# Designing a minibinder against human C11orf68

The surface in question on human UPF0696 protein C11orf68 combines strands near the end of the chain with a neighboring helix and loops. It mixes hydrophobic side chains with charged and polar ones.

Target sequence: EDGFTAEHLAAEAMAADMDPWLVFDARTTPATELDAWLAKYPPSQVTRYGDPGSPNSEPVGWIAVYGQGYSPNSGDVQGLQAAWEALQTSGRPITPGTLRQLAITHHVLSGKWLMHLAPGFKLDHAWAGIARAVVEGQLQVAKVSPRAKEGGRQVICVYTDDFTDRLGVLEADSAIRAAGIKCLLTYKPDVYTYLGIYRANRWHLCPTLYESRFQLGGSARGSRVLDRANNVELT

Starting binder, 82 residues: SETIEVTVTEETSPEEVAEEIVKALEEGAEKVRLTAEGPEAVERAFEAIAEVAKRLGRKVTITFRIREEDGKVKVTITISLE

Predicted starting complex, target first:
Amino acid sequence: EDGFTAEHLAAEAMAADMDPWLVFDARTTPATELDAWLAKYPPSQVTRYGDPGSPNSEPVGWIAVYGQGYSPNSGDVQGLQAAWEALQTSGRPITPGTLRQLAITHHVLSGKWLMHLAPGFKLDHAWAGIARAVVEGQLQVAKVSPRAKEGGRQVICVYTDDFTDRLGVLEADSAIRAAGIKCLLTYKPDVYTYLGIYRANRWHLCPTLYESRFQLGGSARGSRVLDRANNVELT
Amino acid sequence: SETIEVTVTEETSPEEVAEEIVKALEEGAEKVRLTAEGPEAVERAFEAIAEVAKRLGRKVTITFRIREEDGKVKVTITISLE
């Protein structure tokens, strides 16, 4: 049941990746145009398939903002996948360290903080804050899902370029909190996505590397972060 | 005065540092403070912290401070048990 549901969600995510995206690209668009763009395309109103009355007439897979320093680089994904196949037949133990080393060797280092919000003002406000942080240079790249027909929660993904760089991942968490985000955040390296490793997997690997919870007062970070692999809580 | 200071470099053995940290905490130190400069030293410090958590069999809580001085990144990590 859950595995069946997870495969369905993965297929929908792949389809969204292949459909057109709405992009504000700070590398080619002046920052002064961001507020108008945000007002035109609030994620709670941009529909997945271009419903009547929405700001988009065509399907939209993702709404994205690219920062000035954004440089797309997926790394050696094909080599990663080949090495993963060989490893599975080698008899060597498969651990989180195994996945980390594969990611390093093949330069597949990106990852993302995720947050899930219901359609409405809170989602649109959170997205606007994230988008401004990207354009201002505190974050590199973010995307948000459009509104689905069913009206379920939408996801904001905030990318970092190296999940093995704990400092960079934690700095992104801090920048998200500085944008006023108070909901639960989870961090997932892209290597798990490229290898098809989801929550229910036969190696009992946890694709969520960190969890971040907002913390009122007392914390220099503004959040409490749990490293799920090493059982370390950062405050 | 009950804070134990440890400097971590890229050549530091995470297991030896972890043993020092565990001993200090078991002997009643309130805090252990690790200082690391540069990305390799920081990685060694986190490897040591993970080993501490494994040896103690419990969650380890850290406070984490980043400073940039003259283009160098310095990190101070304070370890406490919770």

All structures and binding effects described here are computed, not measured. Each variant is compared with the parent sequence, meaning the best design so far.

## Variant 1

Q: What follows from P39→R and A50→L in the binder's second helix, with E68→Y in its third strand?

A: Predicted affinity is higher, and all three edits are kept. Neither this variant nor the starting binder can be placed reliably on the target, so contacts cannot explain the gain.

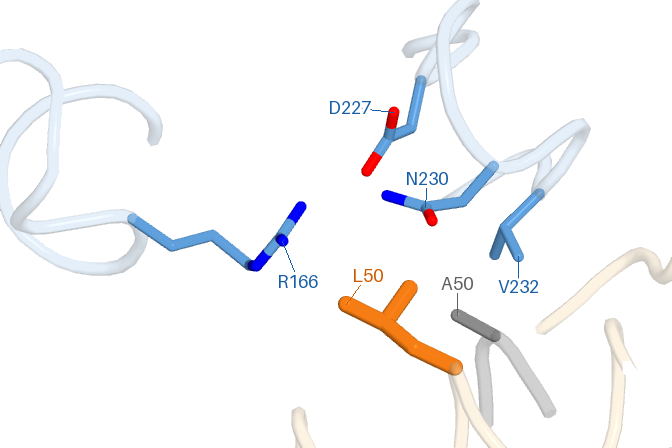
A50→L near target R166, D227, N230 and V232, with the old side chain gray, the new one orange and target residues blue. Dashes in these pictures mark polar contacts in a single prediction; the discussion ignores those that don't recur across predictions.

## Variant 2

Q: How does the binder fare with F46→W in the second helix and R58→Y in a loop?

A: The modelled interaction probably gets weaker, so the parent sequence stays. One edit enlarges an aromatic ring and the other removes a positive charge, but the binder's position is too uncertain to trace either effect.

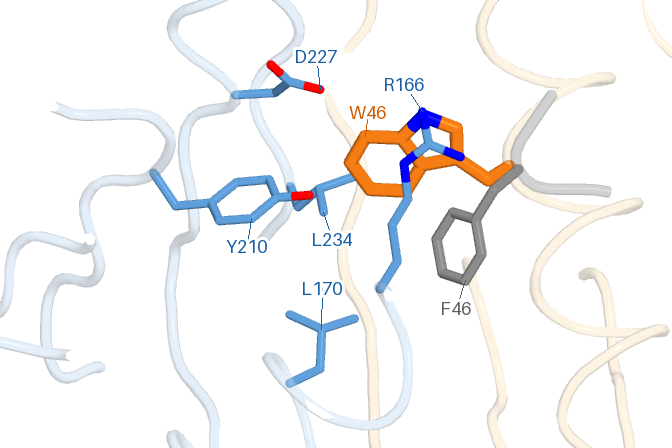
F46→W with target R166, L170, Y210, D227 and L234.

## Variant 3

Q: What does V75→T, in the fourth strand, do alone?

A: Predicted affinity is about the same, and the edit is not kept. Threonine retains valine's branched shape while adding a hydroxyl. There is still no dependable arrangement from which to read contacts.

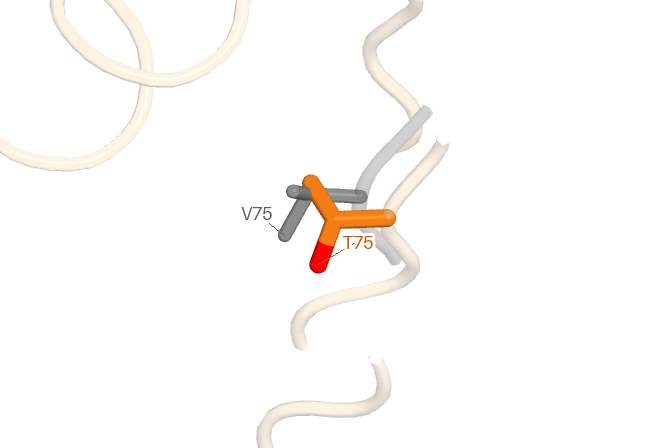
V75→T, with no target residue near enough to draw.

## Variant 4

Q: What happens when I62→V and F64→L shrink two side chains in the third strand?

A: The binder is predicted to bind far more tightly, and this becomes the parent sequence. It now takes a defined position. Binder V62 forms backbone hydrogen bonds with target E233 and T235 and rests against L234. Binder L64 bonds to the backbone of target T235 and packs against R221 and L234.

This is how neighboring strands pair in a sheet. Smaller side chains may let the backbones approach, though neither edit is tested alone.

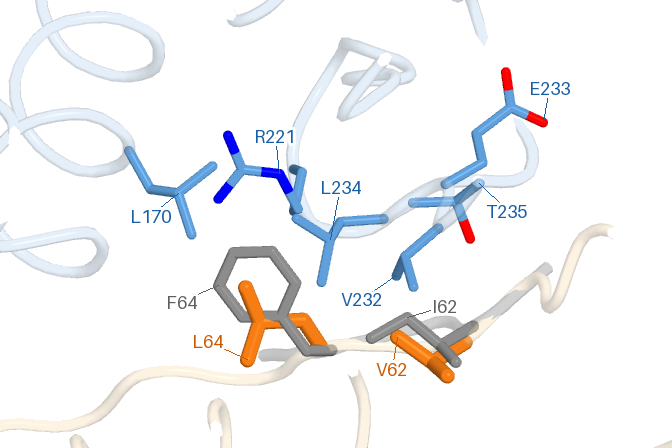
F64→L and I62→V among target L170, R221 and V232 through T235.

## Variant 5

Q: How does F46→W do alongside the loop edit K59→R?

A: Predicted affinity is lower, and both are dropped. Binder F46 lies against target R166, L167 and L170; tryptophan keeps R166 but trades those leucines for L234. Binder R59 gains contact with target L226 and a hydrogen bond to N231, but loses lysine's salt bridge to E233 and approaches the positively charged R228. Either exchange could be costly.

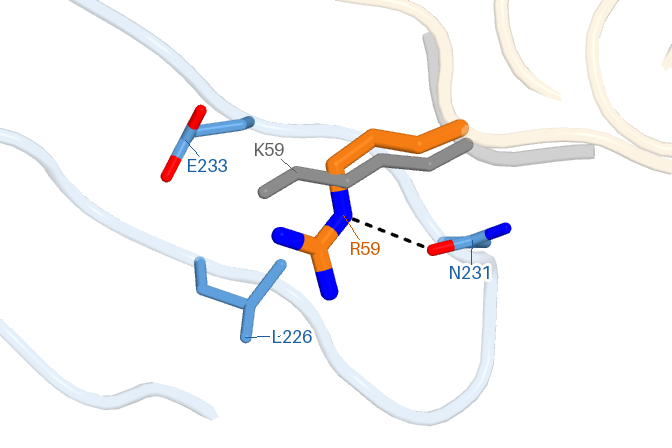
K59→R beside target L226, N231 and E233.

## Variant 6

Q: What comes of pairing E47→D in the second helix with R58→Y?

A: The modelled interaction gets much weaker, so the parent sequence stands. Beforehand, binder E47 has no stable target contact and R58 only grazes target N231. Afterward, the binder has no reliable placement, a loss those sparse contacts do not explain.

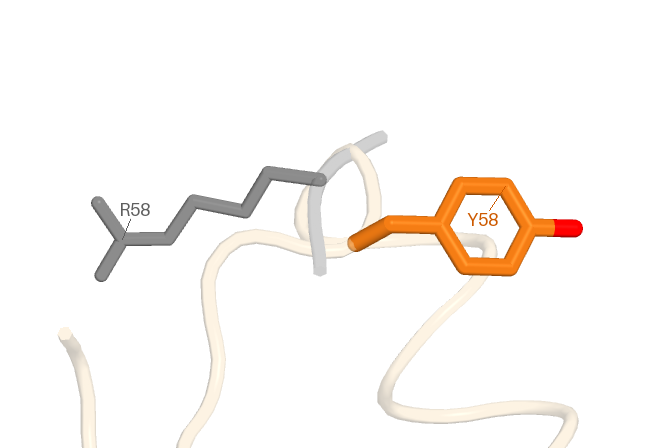
R58→Y, with the old binder overlaid on the new pose and no target residue close enough to show.

## Variant 7

Q: What if F46→W joins the strand edits R65→E, I66→K and I77→Y?

A: This variant is predicted to bind more weakly and is set aside. Binder K66 keeps isoleucine's contact with target L167 and adds a salt bridge to E171. However, binder W46 again leaves target L167 and L170, and binder R39 loses its salt bridge to target D165. Neither E65 nor Y77 steadily touches the target. A new charge pair does not guarantee a net gain.

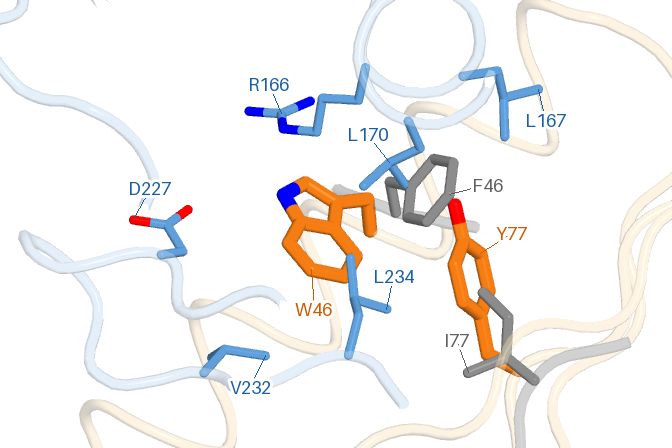
F46→W and I77→Y with target R166, L167, L170, V232 and L234.

## Variant 8

Q: What is the effect of L50→I, V60→I in the third strand, and I77→Y?

A: Predicted affinity hardly changes, and the parent sequence remains. Binder I50 retains leucine's contact with target N230 but loses V232. Binder position 60 bonds to target N231 and E233 through its backbone either way, which may explain its tolerance. Binder position 77 still makes no lasting contact.

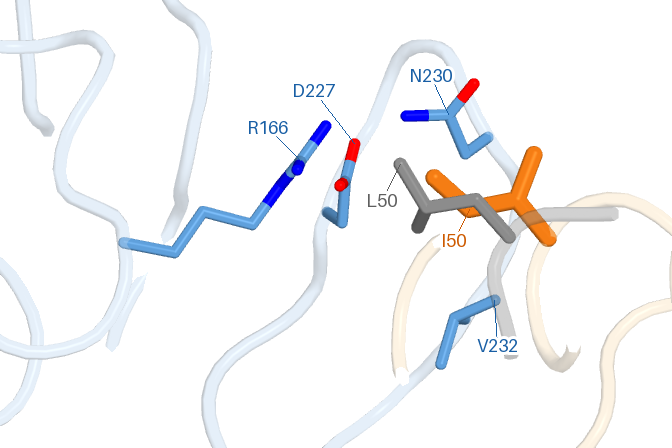
L50→I near target R166, D227, N230 and V232.

## Variant 9

Q: How do L50→I, K59→R and L64→I work together?

A: The modelled interaction gets stronger, and all three carry forward. Binder I64 preserves leucine's contacts with target R221, L234 and T235, while binder I50 gives up target V232. Binder R59 exchanges the salt bridge to target E233 for contact with L226 and a hydrogen bond to N231. Binder T61 now hydrogen-bonds to target E233.

Isoleucine's branching suits strands, so I64 may steady the pairing, but no edit here can take sole credit.

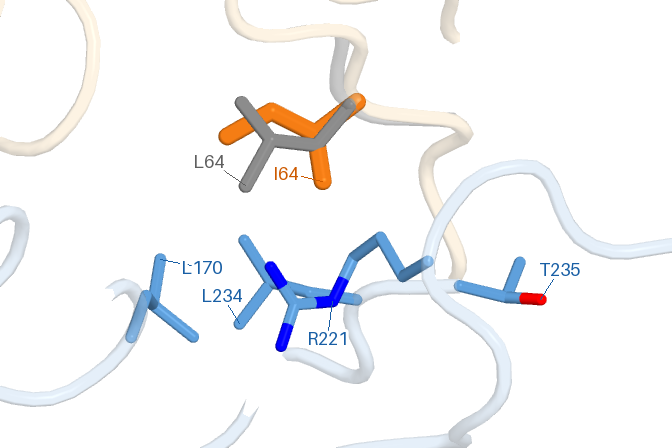
L64→I among target L170, R221, L234 and T235.

## Variant 10

Q: What do V60→I, R65→E and I66→K do to this parent sequence?

A: They lower predicted affinity and are discarded. Binder I60 keeps the backbone bonds, and position 65 has no stable partner before or after. Binder K66 forms a salt bridge with target E171 but loses isoleucine's contact with L167. Binder F46 also parts from target L170 and L234, suggesting that lost hydrophobic packing outweighs the added charge pairing.

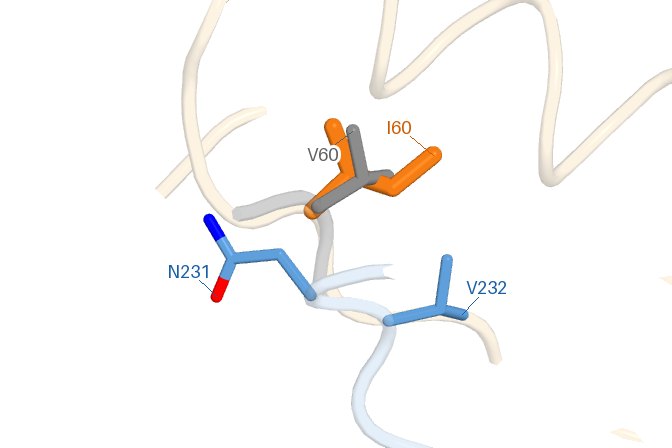
V60→I beside target N231 and V232.

## Variant 11

Q: Where does V42→I in the second helix lead, combined with R58→Y and V75→T?

A: The binder is predicted to bind far more weakly, and nothing is retained. In the parent sequence, V42 only brushes target L167, binder R58 only brushes target N231, and binder V75 has no steady partner. The variant has no trustworthy placement. R58→Y is a suspect because it recurs in losing variants, though it is never isolated.

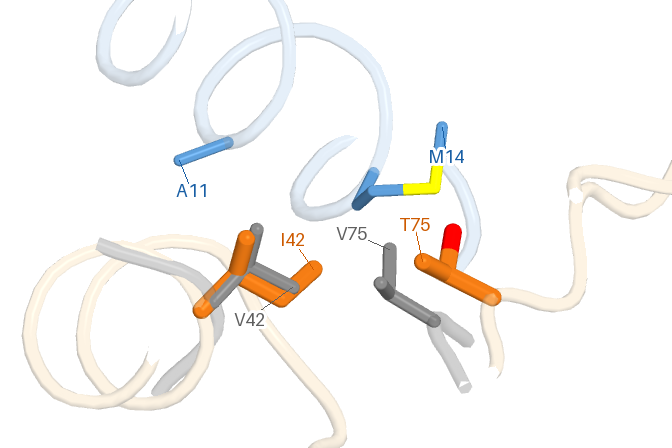
V42→I and V75→T with target A11 and M14, the old binder overlaid on the new pose.

## Variant 12

Q: What about E51→I in the second helix, R65→E, and V73→T in the fourth strand?

A: The modelled interaction gets weaker, leaving the parent sequence in place. Binder V73 sits against target L167, which the more polar threonine scarcely reaches. Binder positions 51 and 65 lack steady contacts throughout, while binder T61 loses its hydrogen bond to target E233. Poorer cover of target L167 may contribute.

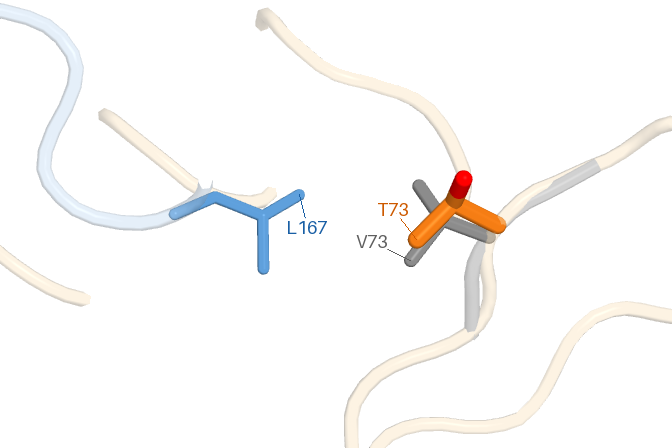
V73→T next to target L167.

## Variant 13

Q: How does the binder respond to R58→Q and V62→L?

A: Predicted affinity is much lower, and both edits are rejected. Binder V62 pairs with target E233 and T235 in the parent sequence, whereas the variant cannot be positioned with confidence. Leucine may fit poorly beside target L234, but losing binder R58, despite its faint contact, could also matter.

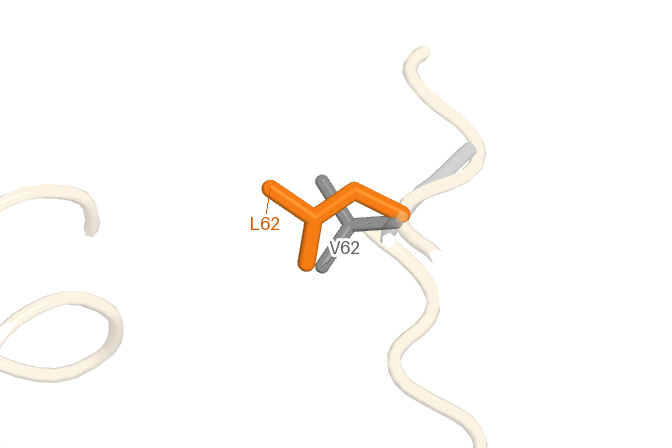
V62→L, with the old binder superimposed on the new pose and no target residue within drawing range.

## Variant 14

Q: What results from combining F46→W with V60→I?

A: Predicted affinity is essentially unchanged, so neither is adopted. This time binder W46 retains all of phenylalanine's partners, target R166, L170 and L234, and binder I60 preserves the backbone bonds. The larger ring seems tolerable when existing packing survives.

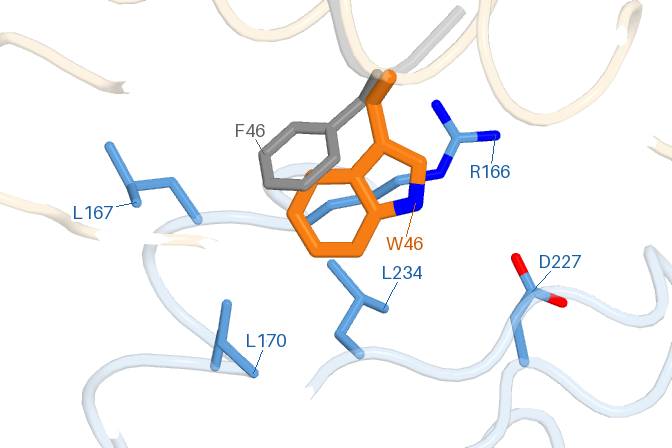
F46→W with target R166, L167, L170, D227 and L234.

## The final design and what the target favors

Variant 9 is the best overall, carrying P39→R, A50→I, K59→R, I62→V, F64→I and E68→Y. It is predicted to bind far more tightly than the start, with moderate confidence in its interface.

Final binder: SETIEVTVTEETSPEEVAEEIVKALEEGAEKVRLTAEGREAVERAFEAIIEVAKRLGRRVTVTIRIRYEDGKVKVTITISLE

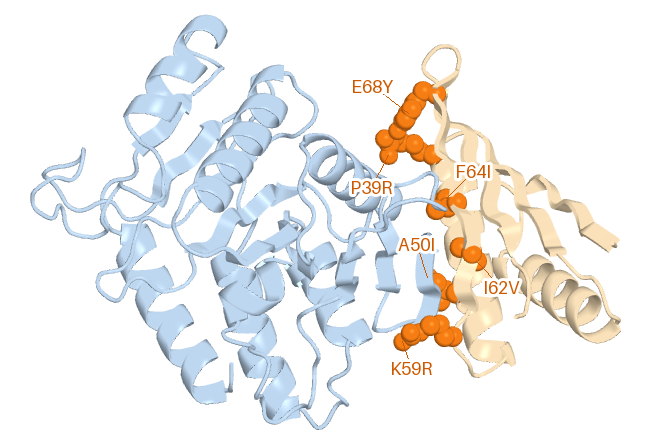
The final complex, with the target pale blue, the binder pale orange and side chains that differ from the start as orange spheres.

The predictions favor a binder strand whose backbone pairs with target N231, E233 and T235, using compact, branched hydrophobic residues at binder positions 60, 62 and 64. Further nonpolar packing surrounds it: aromatic binder F46 against target R166, L170 and L234, binder I49 and I50 against target V232 and N230, and binder I66 and V73 over target L167.

Polar partners complete the modelled interface. Binder R39 and E43 form salt bridges with target D165 and R166, and binder R59, T61 and Y68 hydrogen-bond to target N231, E233 and E171, respectively.

The predictions lean against larger side chains at binder positions 62 and 64, charged or polar replacements at 66 and 73, glutamate at 65, and replacing R58. Each caution comes from combined edits and remains an inference.